# Mutating a minibinder against a bacterial tetratricopeptide repeat protein

The target was a tetratricopeptide repeat protein from bacteria.

Target sequence: MRDDRLIEVVELLARGAWQEAHGIVQQDKSPEAAWLHGIVHTLEGDIENARHWYREANRTFPGAEAVQGEIATAREVLMAKDRHVE

Starting minibinder: SVDTSGMTPEELLEYNQSLIYQSDDEIATAMWQYAKANGVSQELFAEYRKRLRDLTHEGVAGAKEAEDVEQFKRDAQAIFEEFVEAAEAAQ

Backbone model:
């Protein structure tokens, strides 16, 4: 059984449900979770907070207008990782 | 734990800001989990989340010293406690 918590987070973000995504992503300390966390705060409109979490993810914050592209990219990255045997 | 003794003032500010963002996140998560478990309205949650967000923005702007972080943590905890009291009163 795969761990689909972060996949669940990105699906919630894709639907605009950033508040529920926030509660799940907080529980994970991985760089991928930090990235999704930055997306959560971008959707919230808290850009300074978002920039902090992108820094934690070791990623450049691309600006608020890029948020839908970031969600799409994160979905593809996480789905590719999920296809790996483990 | 992080040794801050060699930090420039700007490095220390950024470090303290990171501690404040972590604390904001912990309190916001606790509020969300409480609201889900207890059926608290989205309106009441959003009101207190906004109060916390405003406090966080003030806190990160002035987080020069460790005491500034500790003061933020106390104030954020107070917002959480007020949220719980308001939620209980609405039940």
């Amino acid at each position: 059984m795969r761990d689909d918590r972060l996949i669940e987070v990105v699906e919630l973000l894709a639907r605009g449900a950033w508040q529920e995504a926030h509660g799940i992503v907080q529980q994970d300390k991985s760089p991928e979770a930090a990235w999704l966390h930055g997306i959560v705060h971008t959707l919230e409109g808290d850009i300074e907070n978002a920039r902090h979490w992108y820094r934690e993810a070791n990623r450049t914050f691309p600006g608020a207008e890029a948020v839908q592209g970031e969600i799409a990219t994160a979905r593809e990255v996480l789905m590719a990782k999920d296809r790996h045997v483990e | 734990s992080v040794d801050t003794s060699g930090m420039t003032p700007e490095e220390l500010l950024e470090y303290n800001q990171s501690l404040i963002y972590q604390s904001d996140d912990e309190i916001a998560t606790a509020m969300w989990q409480y609201a889900k478990a207890n059926g608290v309205s989205q309106e009441l949650f959003a009101e207190y989340r906004k109060r916390l967000r405003d406090l966080t923005h003030e806190g990160v702007a002035g987080a020069k010293e460790a005491e500034d972080v500790e003061q933020f943590k106390r104030d954020a905890q107070a917002i959480f406690e007020e949220f719980v009291e308001a939620a209980e009163a609405a039940q």

All structures and binding outcomes described here were predicted by computation, and none was measured.

Design 1. The mutation Arg53His was made in the second helix of the starting binder, which served as the initial template. Arg53 had formed a salt bridge with target Glu44 and rested against target Asp46. The change was predicted to impair binding, and the template was kept. The variant could not be placed reliably on the target. Histidine is shorter than arginine and mostly uncharged at neutral pH, so it was probably a poor partner for these acidic residues.

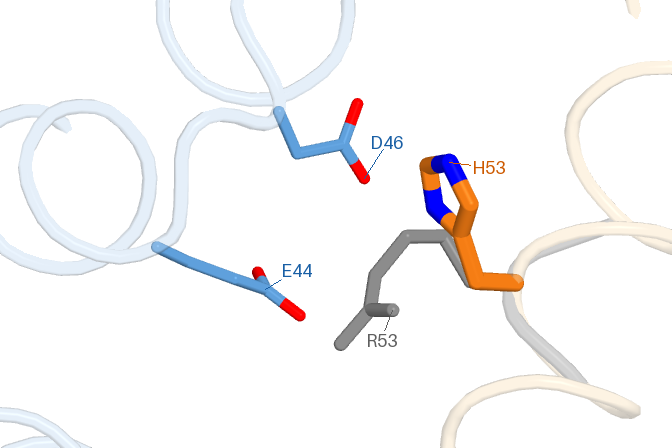
Arg53His overlaid on the template's pose near target Glu44 and Asp46, with the old side chain in gray, the new one in orange and target residues in blue. In every panel, a dashed line is a polar contact in that particular model; a bond that most other predictions lack is treated as absent in the text.

Design 2. Tyr21Gln and Thr29Ile were introduced together in the binder's first helix. Tyr21 had lain against target Glu48, Asn49 and His52, while Thr29 had touched target Gln26. This design was inferior by the score and was set aside. Its binding geometry was uncertain. Losing a broad aromatic ring or placing a nonpolar group beside a glutamine could each have been costly, but the paired change did not separate the two.

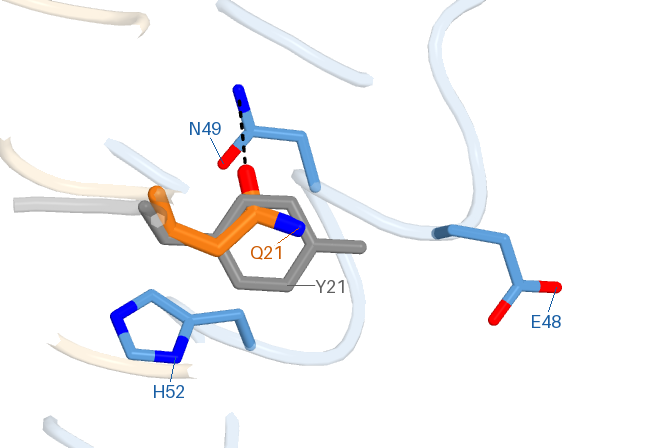
The Tyr21Gln site with target Glu48, Asn49 and His52.

Design 3. Thr29Asp altered only the binder residue that sat against target Gln26. It was expected to enhance affinity, and this design became the template. Asp29 stayed in contact with Gln26 and added a hydrogen bond to it. A carboxylate is a good acceptor for the amide hydrogens of glutamine, which may explain the gain.

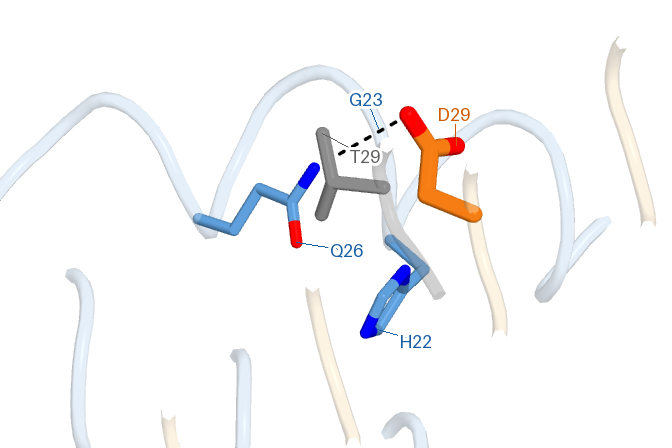
Thr29Asp beside target His22, Gly23 and Gln26.

Design 4. Tyr21Gln was combined with Asp25Asn, one turn further along the binder's first helix. In the new template, Tyr21 had contacted target Asn49 and His52, and Asp25 had hydrogen-bonded to target His22, His37 and His41. The pair was computed to be highly unfavorable and was not retained. No dependable model of the complex emerged. An aromatic ring and a negative charge had been removed at once, and either loss could have contributed.

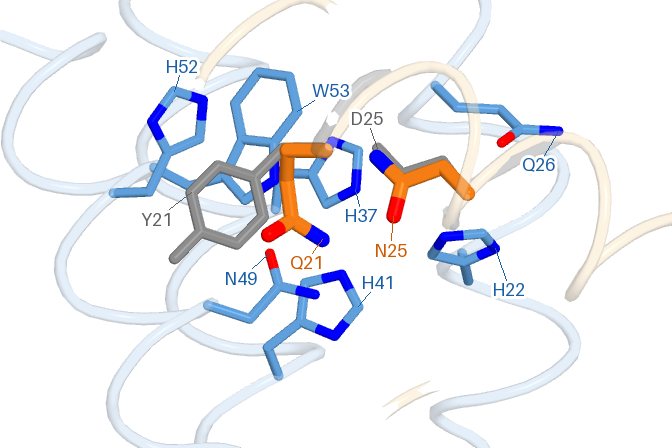
Asp25Asn and Tyr21Gln superimposed on the template's pose, with target His22, His37, His41, Asn49 and His52 among the residues shown.

Design 5. Glu14Asn replaced an acidic binder residue that had made no consistent contact with the target. Predicted binding was essentially unchanged, so the template kept its glutamate. Asn14 did not engage the target either. The position apparently lay outside the working interface, where a change of charge and length mattered little.

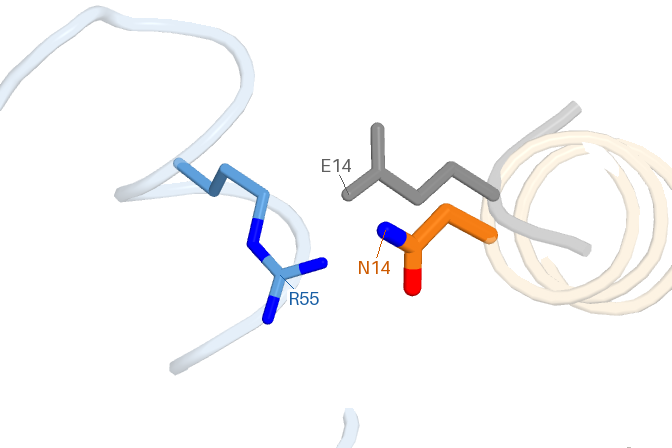
Glu14Asn, shown with target Arg55.

Design 6. Tyr21Phe removed the hydroxyl from the binder ring that met target Asn49 and His52, and Asp24Val replaced a binder residue that had hydrogen-bonded to the same Asn49. Together they were expected to reduce affinity sharply, and both were dropped. The modelling did not settle on a trustworthy arrangement. Valine cannot hydrogen-bond through its side chain and is a poor helix former, which offers one explanation, although the missing tyrosine hydroxyl may also have mattered.

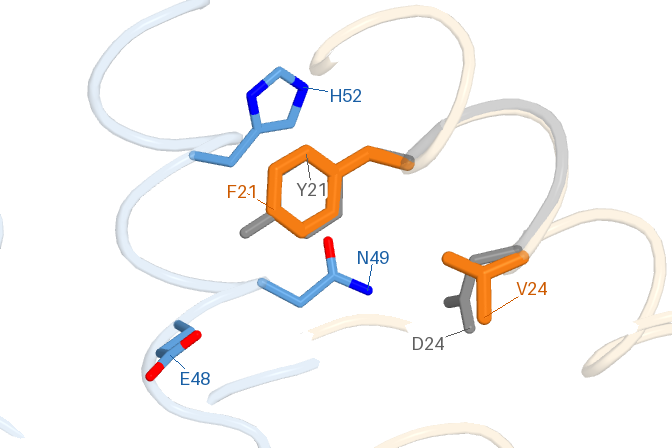
Tyr21Phe and Asp24Val next to target Glu48, Asn49 and His52.

Design 7. Ser18Gln and Tyr21Leu changed neighboring turns of the binder's first helix. Ser18 had only grazed target His52 and Glu56, whereas Tyr21 had pressed against target Asn49 and His52. The combination was computed to be unfavorable, leaving the template in place. Gln18 reached His52, and Leu21 still touched both of the tyrosine's partners, so the contacts alone did not explain the result. Leucine may have covered this surface less well than a flat ring, but its effect could not be told apart from that of Gln18.

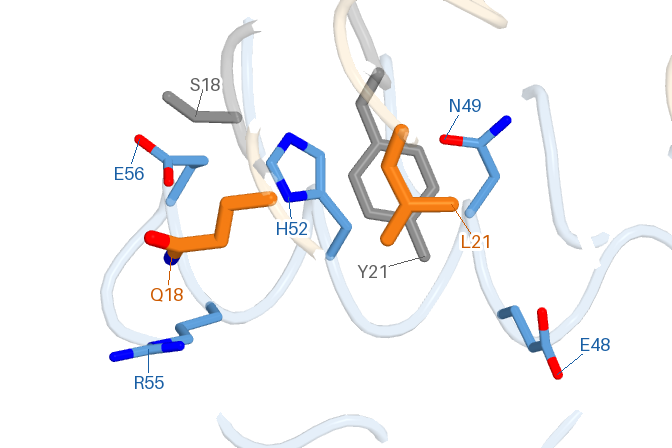
Tyr21Leu and Ser18Gln facing target Glu48, Asn49, His52, Arg55 and Glu56.

Design 8. Asp25Met put a long, nonpolar side chain where the binder's aspartate had hydrogen-bonded to target His22, His37 and His41. By the score, the design was far inferior to the template and was discarded. Met25 lay against target His22, Gln26, His37 and Trp53, but the hydrogen bonds were gone. It probably crowded a tight, polar site without offering anything to the histidines it covered. Touching more of the target did not amount to a better fit.

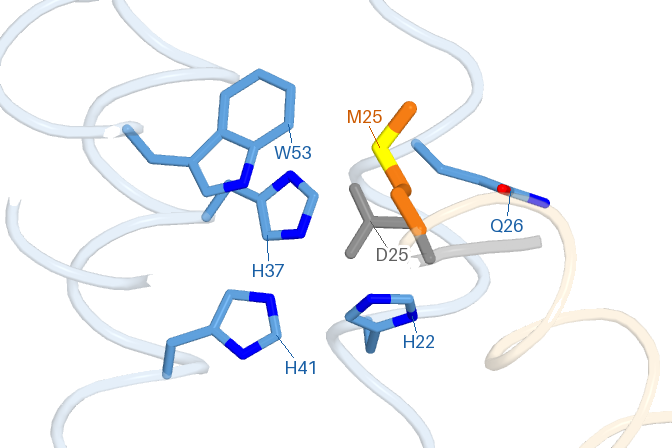
Asp25Met among target His22, Gln26, His37, His41 and Trp53.

Design 9. Asp25Gly and Arg53Asn affected both contacting helices of the binder. Asp25 had bonded to the target's histidine cluster, and Arg53 had paired with target Glu44 while touching target Asp46. A large loss of affinity was predicted, and the template stood. The variant's position on the target was poorly defined. Asparagine lacks the reach and charge of arginine, so the loss at position 53 was a plausible cause, in line with design 1. This pair could not reveal what the glycine did by itself.

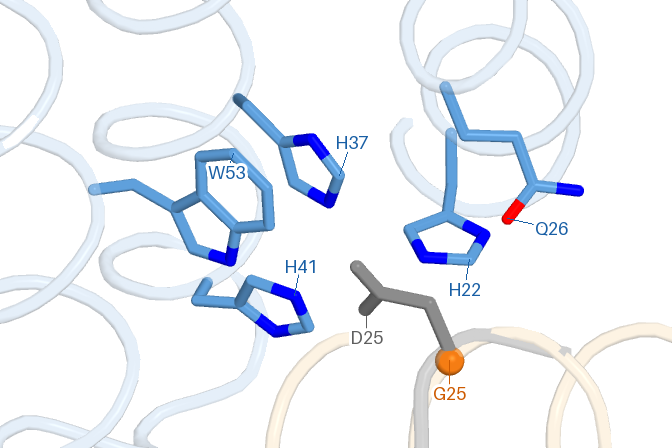
The Asp25Gly site laid over the template's pose, with target His22, Gln26, His37, His41 and Trp53.

Design 10. Arg49Val changed the binder's other salt-bridge partner for target Glu44, one turn from Arg53 on the second helix. The mutation was predicted to impair binding severely and was not carried forward. No convincing bound structure was obtained. A short, neutral valine cannot pair with a glutamate, and the result suggested that Arg53 alone was not enough to hold this acidic patch.

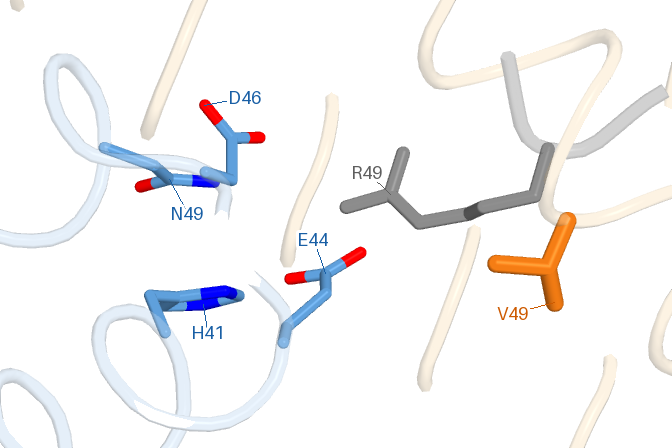
Arg49Val near target His41, Glu44, Asp46 and Asn49.

Design 11. Asp25Asn was tested alone, exchanging the binder carboxylate that had bonded to target His22, His37 and His41 for an amide of similar size. It was expected to reduce affinity, so the template was unchanged. Asn25 kept hydrogen bonds to His22 and His37 and touched target Trp53, but the bond to His41 disappeared, as did that between binder Asp29 and target Gln26. The amide may have taken up as much room as aspartate while complementing the histidines less well.

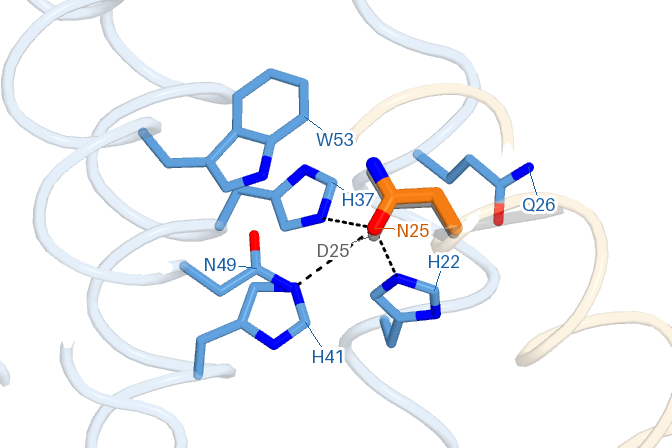
Asp25Asn with target His22, Gln26, His37, His41, Asn49 and Trp53 around it.

Design 12. Gln22Glu in the binder's first helix was paired with Phe45Ile in its second. Neither original residue had maintained contact with the target. The design was superior by the score, and both mutations entered the template. Glu22 formed a salt bridge with Lys29 in a target loop, while Ile45 remained away from the interface. Binder Trp32 also gained contacts with target Trp18, His22 and Glu44. The new charge pair was an appealing explanation, but Ile45 might have adjusted how the binder's helices sat together, and neither mutation was tested alone.

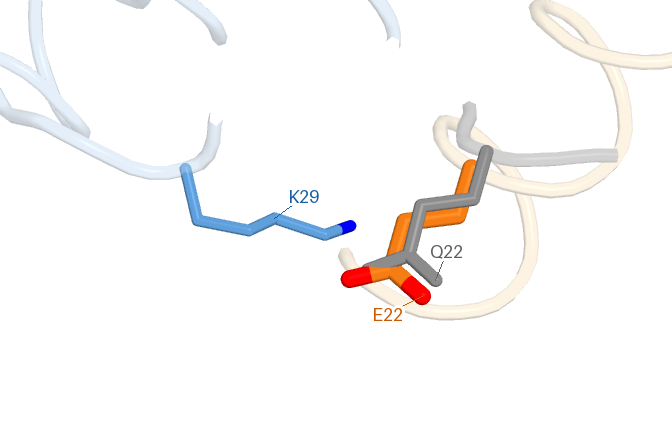
Gln22Glu and target Lys29.

Design 13. Asp25Gly was now made by itself, removing a binder side chain that in the current template had hydrogen-bonded to target His22 and His37. It was predicted to improve binding greatly and was adopted as the template. Gly25 only brushed target His22 and Gln26, and a backbone hydrogen bond appeared between binder Glu22 and target Gln26. Binder Asp29 lost its contact with Gln26 and was modelled bonding to target His22, while binder Arg53 gave up a salt bridge to target Asp46. Glycine probably let the helix settle closer and avoided the cost of burying a polar group, which would also fit the poor results with methionine and asparagine. This cast suspicion on Arg53Asn in design 9, although the template had changed since then.

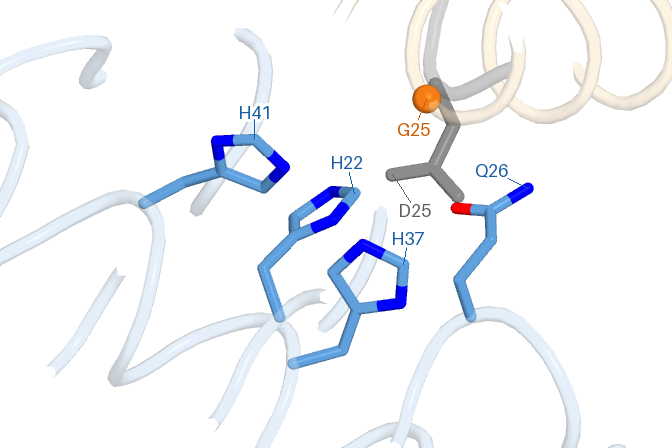
Asp25Gly opposite target His22, Gln26, His37 and His41.

Design 14. Tyr21Lys and Trp32Val replaced aromatic residues on the binder's first helix. Tyr21 had covered target Asn49 and His52, and Trp32 had nestled against target Trp18, Gln19, His22 and Glu44. The double mutation was computed to be strongly unfavorable and was rejected. The calculation gave no credible placement for the binder. Neither a flexible lysine nor a small valine reproduces the flat surface of a ring, but the share due to each was unknown.

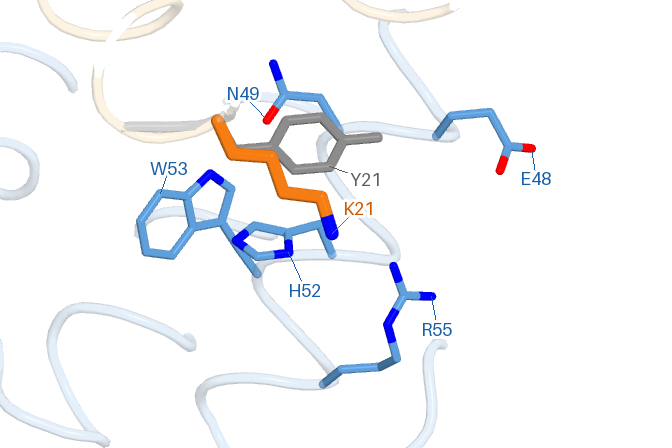
The Tyr21Lys site overlaid on the template's pose beside target Glu48, Asn49, His52, Trp53 and Arg55.

Design 15. Glu22Pro changed the binder residue that had formed a salt bridge with target Lys29 and a backbone hydrogen bond with target Gln26. Affinity was expected to fall steeply, and the template retained Glu22. The binder shifted on the target, and Pro22 made no lasting contact. Proline has no charge and lacks the backbone amide hydrogen that a regular helix needs, so it probably disturbed the local structure as well as removing the salt bridge.

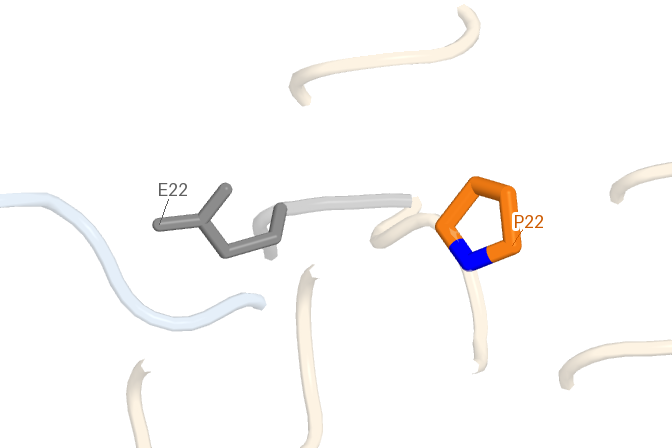
Glu22Pro, with the previous binder superimposed on the variant's pose and no target residue near enough to draw.

Design 16. Asp24Glu and Arg53Tyr were introduced together. Binder Asp24 had hydrogen-bonded to target Asn49 while lying close to the like-charged target Asp46, and binder Arg53 had bridged to target Glu44 and touched Asp46. This design was markedly inferior by the score, and neither change was kept. How it would sit on the target remained unclear. Tyrosine removed a positive charge from the acidic patch, as the other replacements of Arg53 had done. The longer Glu24 might also have strained the hydrogen bond or increased repulsion with Asp46.

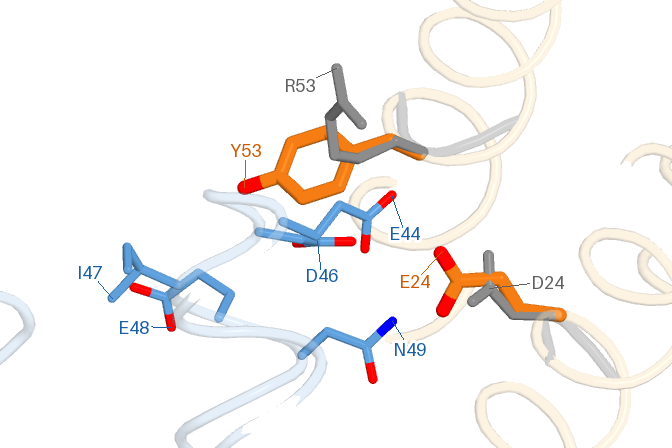
Arg53Tyr and Asp24Glu laid over the template's pose, with target Glu44, Asp46, Ile47, Glu48 and Asn49.

Design 17. Tyr21Glu was the sole mutation, replacing the binder ring that had rested on target Asn49 and His52. It was predicted to impair binding substantially, and the template was kept. The model offered no reliable binding mode. Glutamate gave up the aromatic surface and brought a negative charge near target Glu48, both likely penalties. As an isolated change, it gave the clearest evidence that position 21 mattered.

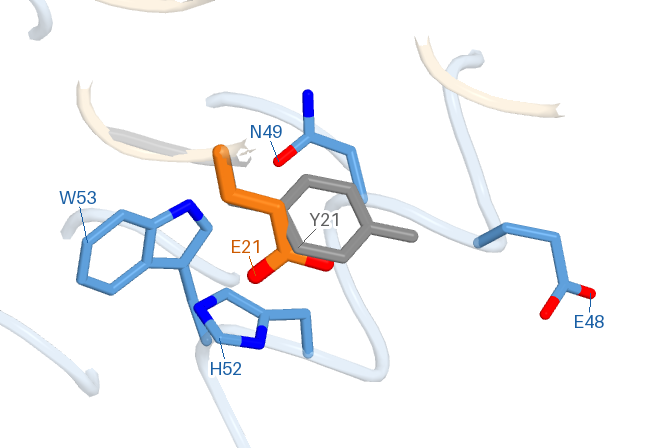
Tyr21Glu superimposed on the template's pose near target Glu48, Asn49, His52 and Trp53.

The best design overall was design 13, which carried Gln22Glu, Asp25Gly, Thr29Asp and Phe45Ile. It was far superior to the starting binder by the score, and its interface was predicted with confidence.

Final sequence: SVDTSGMTPEELLEYNQSLIYESDGEIADAMWQYAKANGVSQELIAEYRKRLRDLTHEGVAGAKEAEDVEQFKRDAQAIFEEFVEAAEAAQ

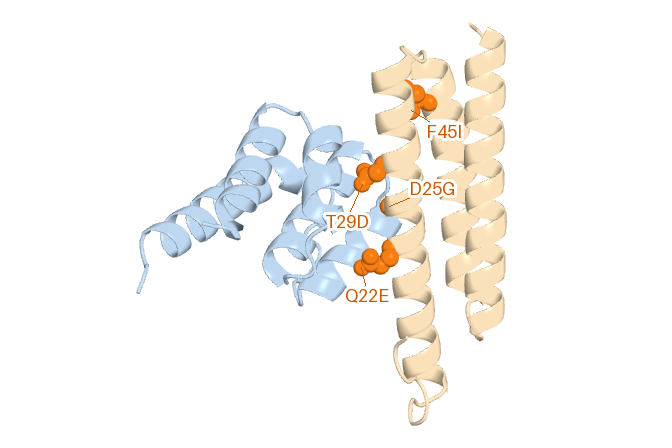
The whole final complex, with the target in pale blue, the binder in pale orange and side chains that differ from the start as orange spheres.

For this target, the predictions favored long, positive side chains on the binder's second helix, with Arg49 and Arg53 facing target Glu44 and Asp46. Binder His57 added a hydrogen bond to Asp46, though it was never varied. On the first helix, they favored Tyr21 against target Asn49 and His52, and retained Trp32 against target Trp18, Gln19, His22 and Glu44. Between these rings, the preferred arrangement was glycine at binder position 25, opposite the target's histidines, with Glu22 reaching target Lys29, Asp29 bonding to target His22 and Asp24 bonding to target Asn49. The evidence for Asp24 and Trp32 came only from paired mutations, and the contribution of Ile45 was unresolved. The predictions argued against replacing either arginine with a neutral residue, exchanging Tyr21 for an acid, filling position 25 with a bulky or amide side chain, and putting proline at position 22.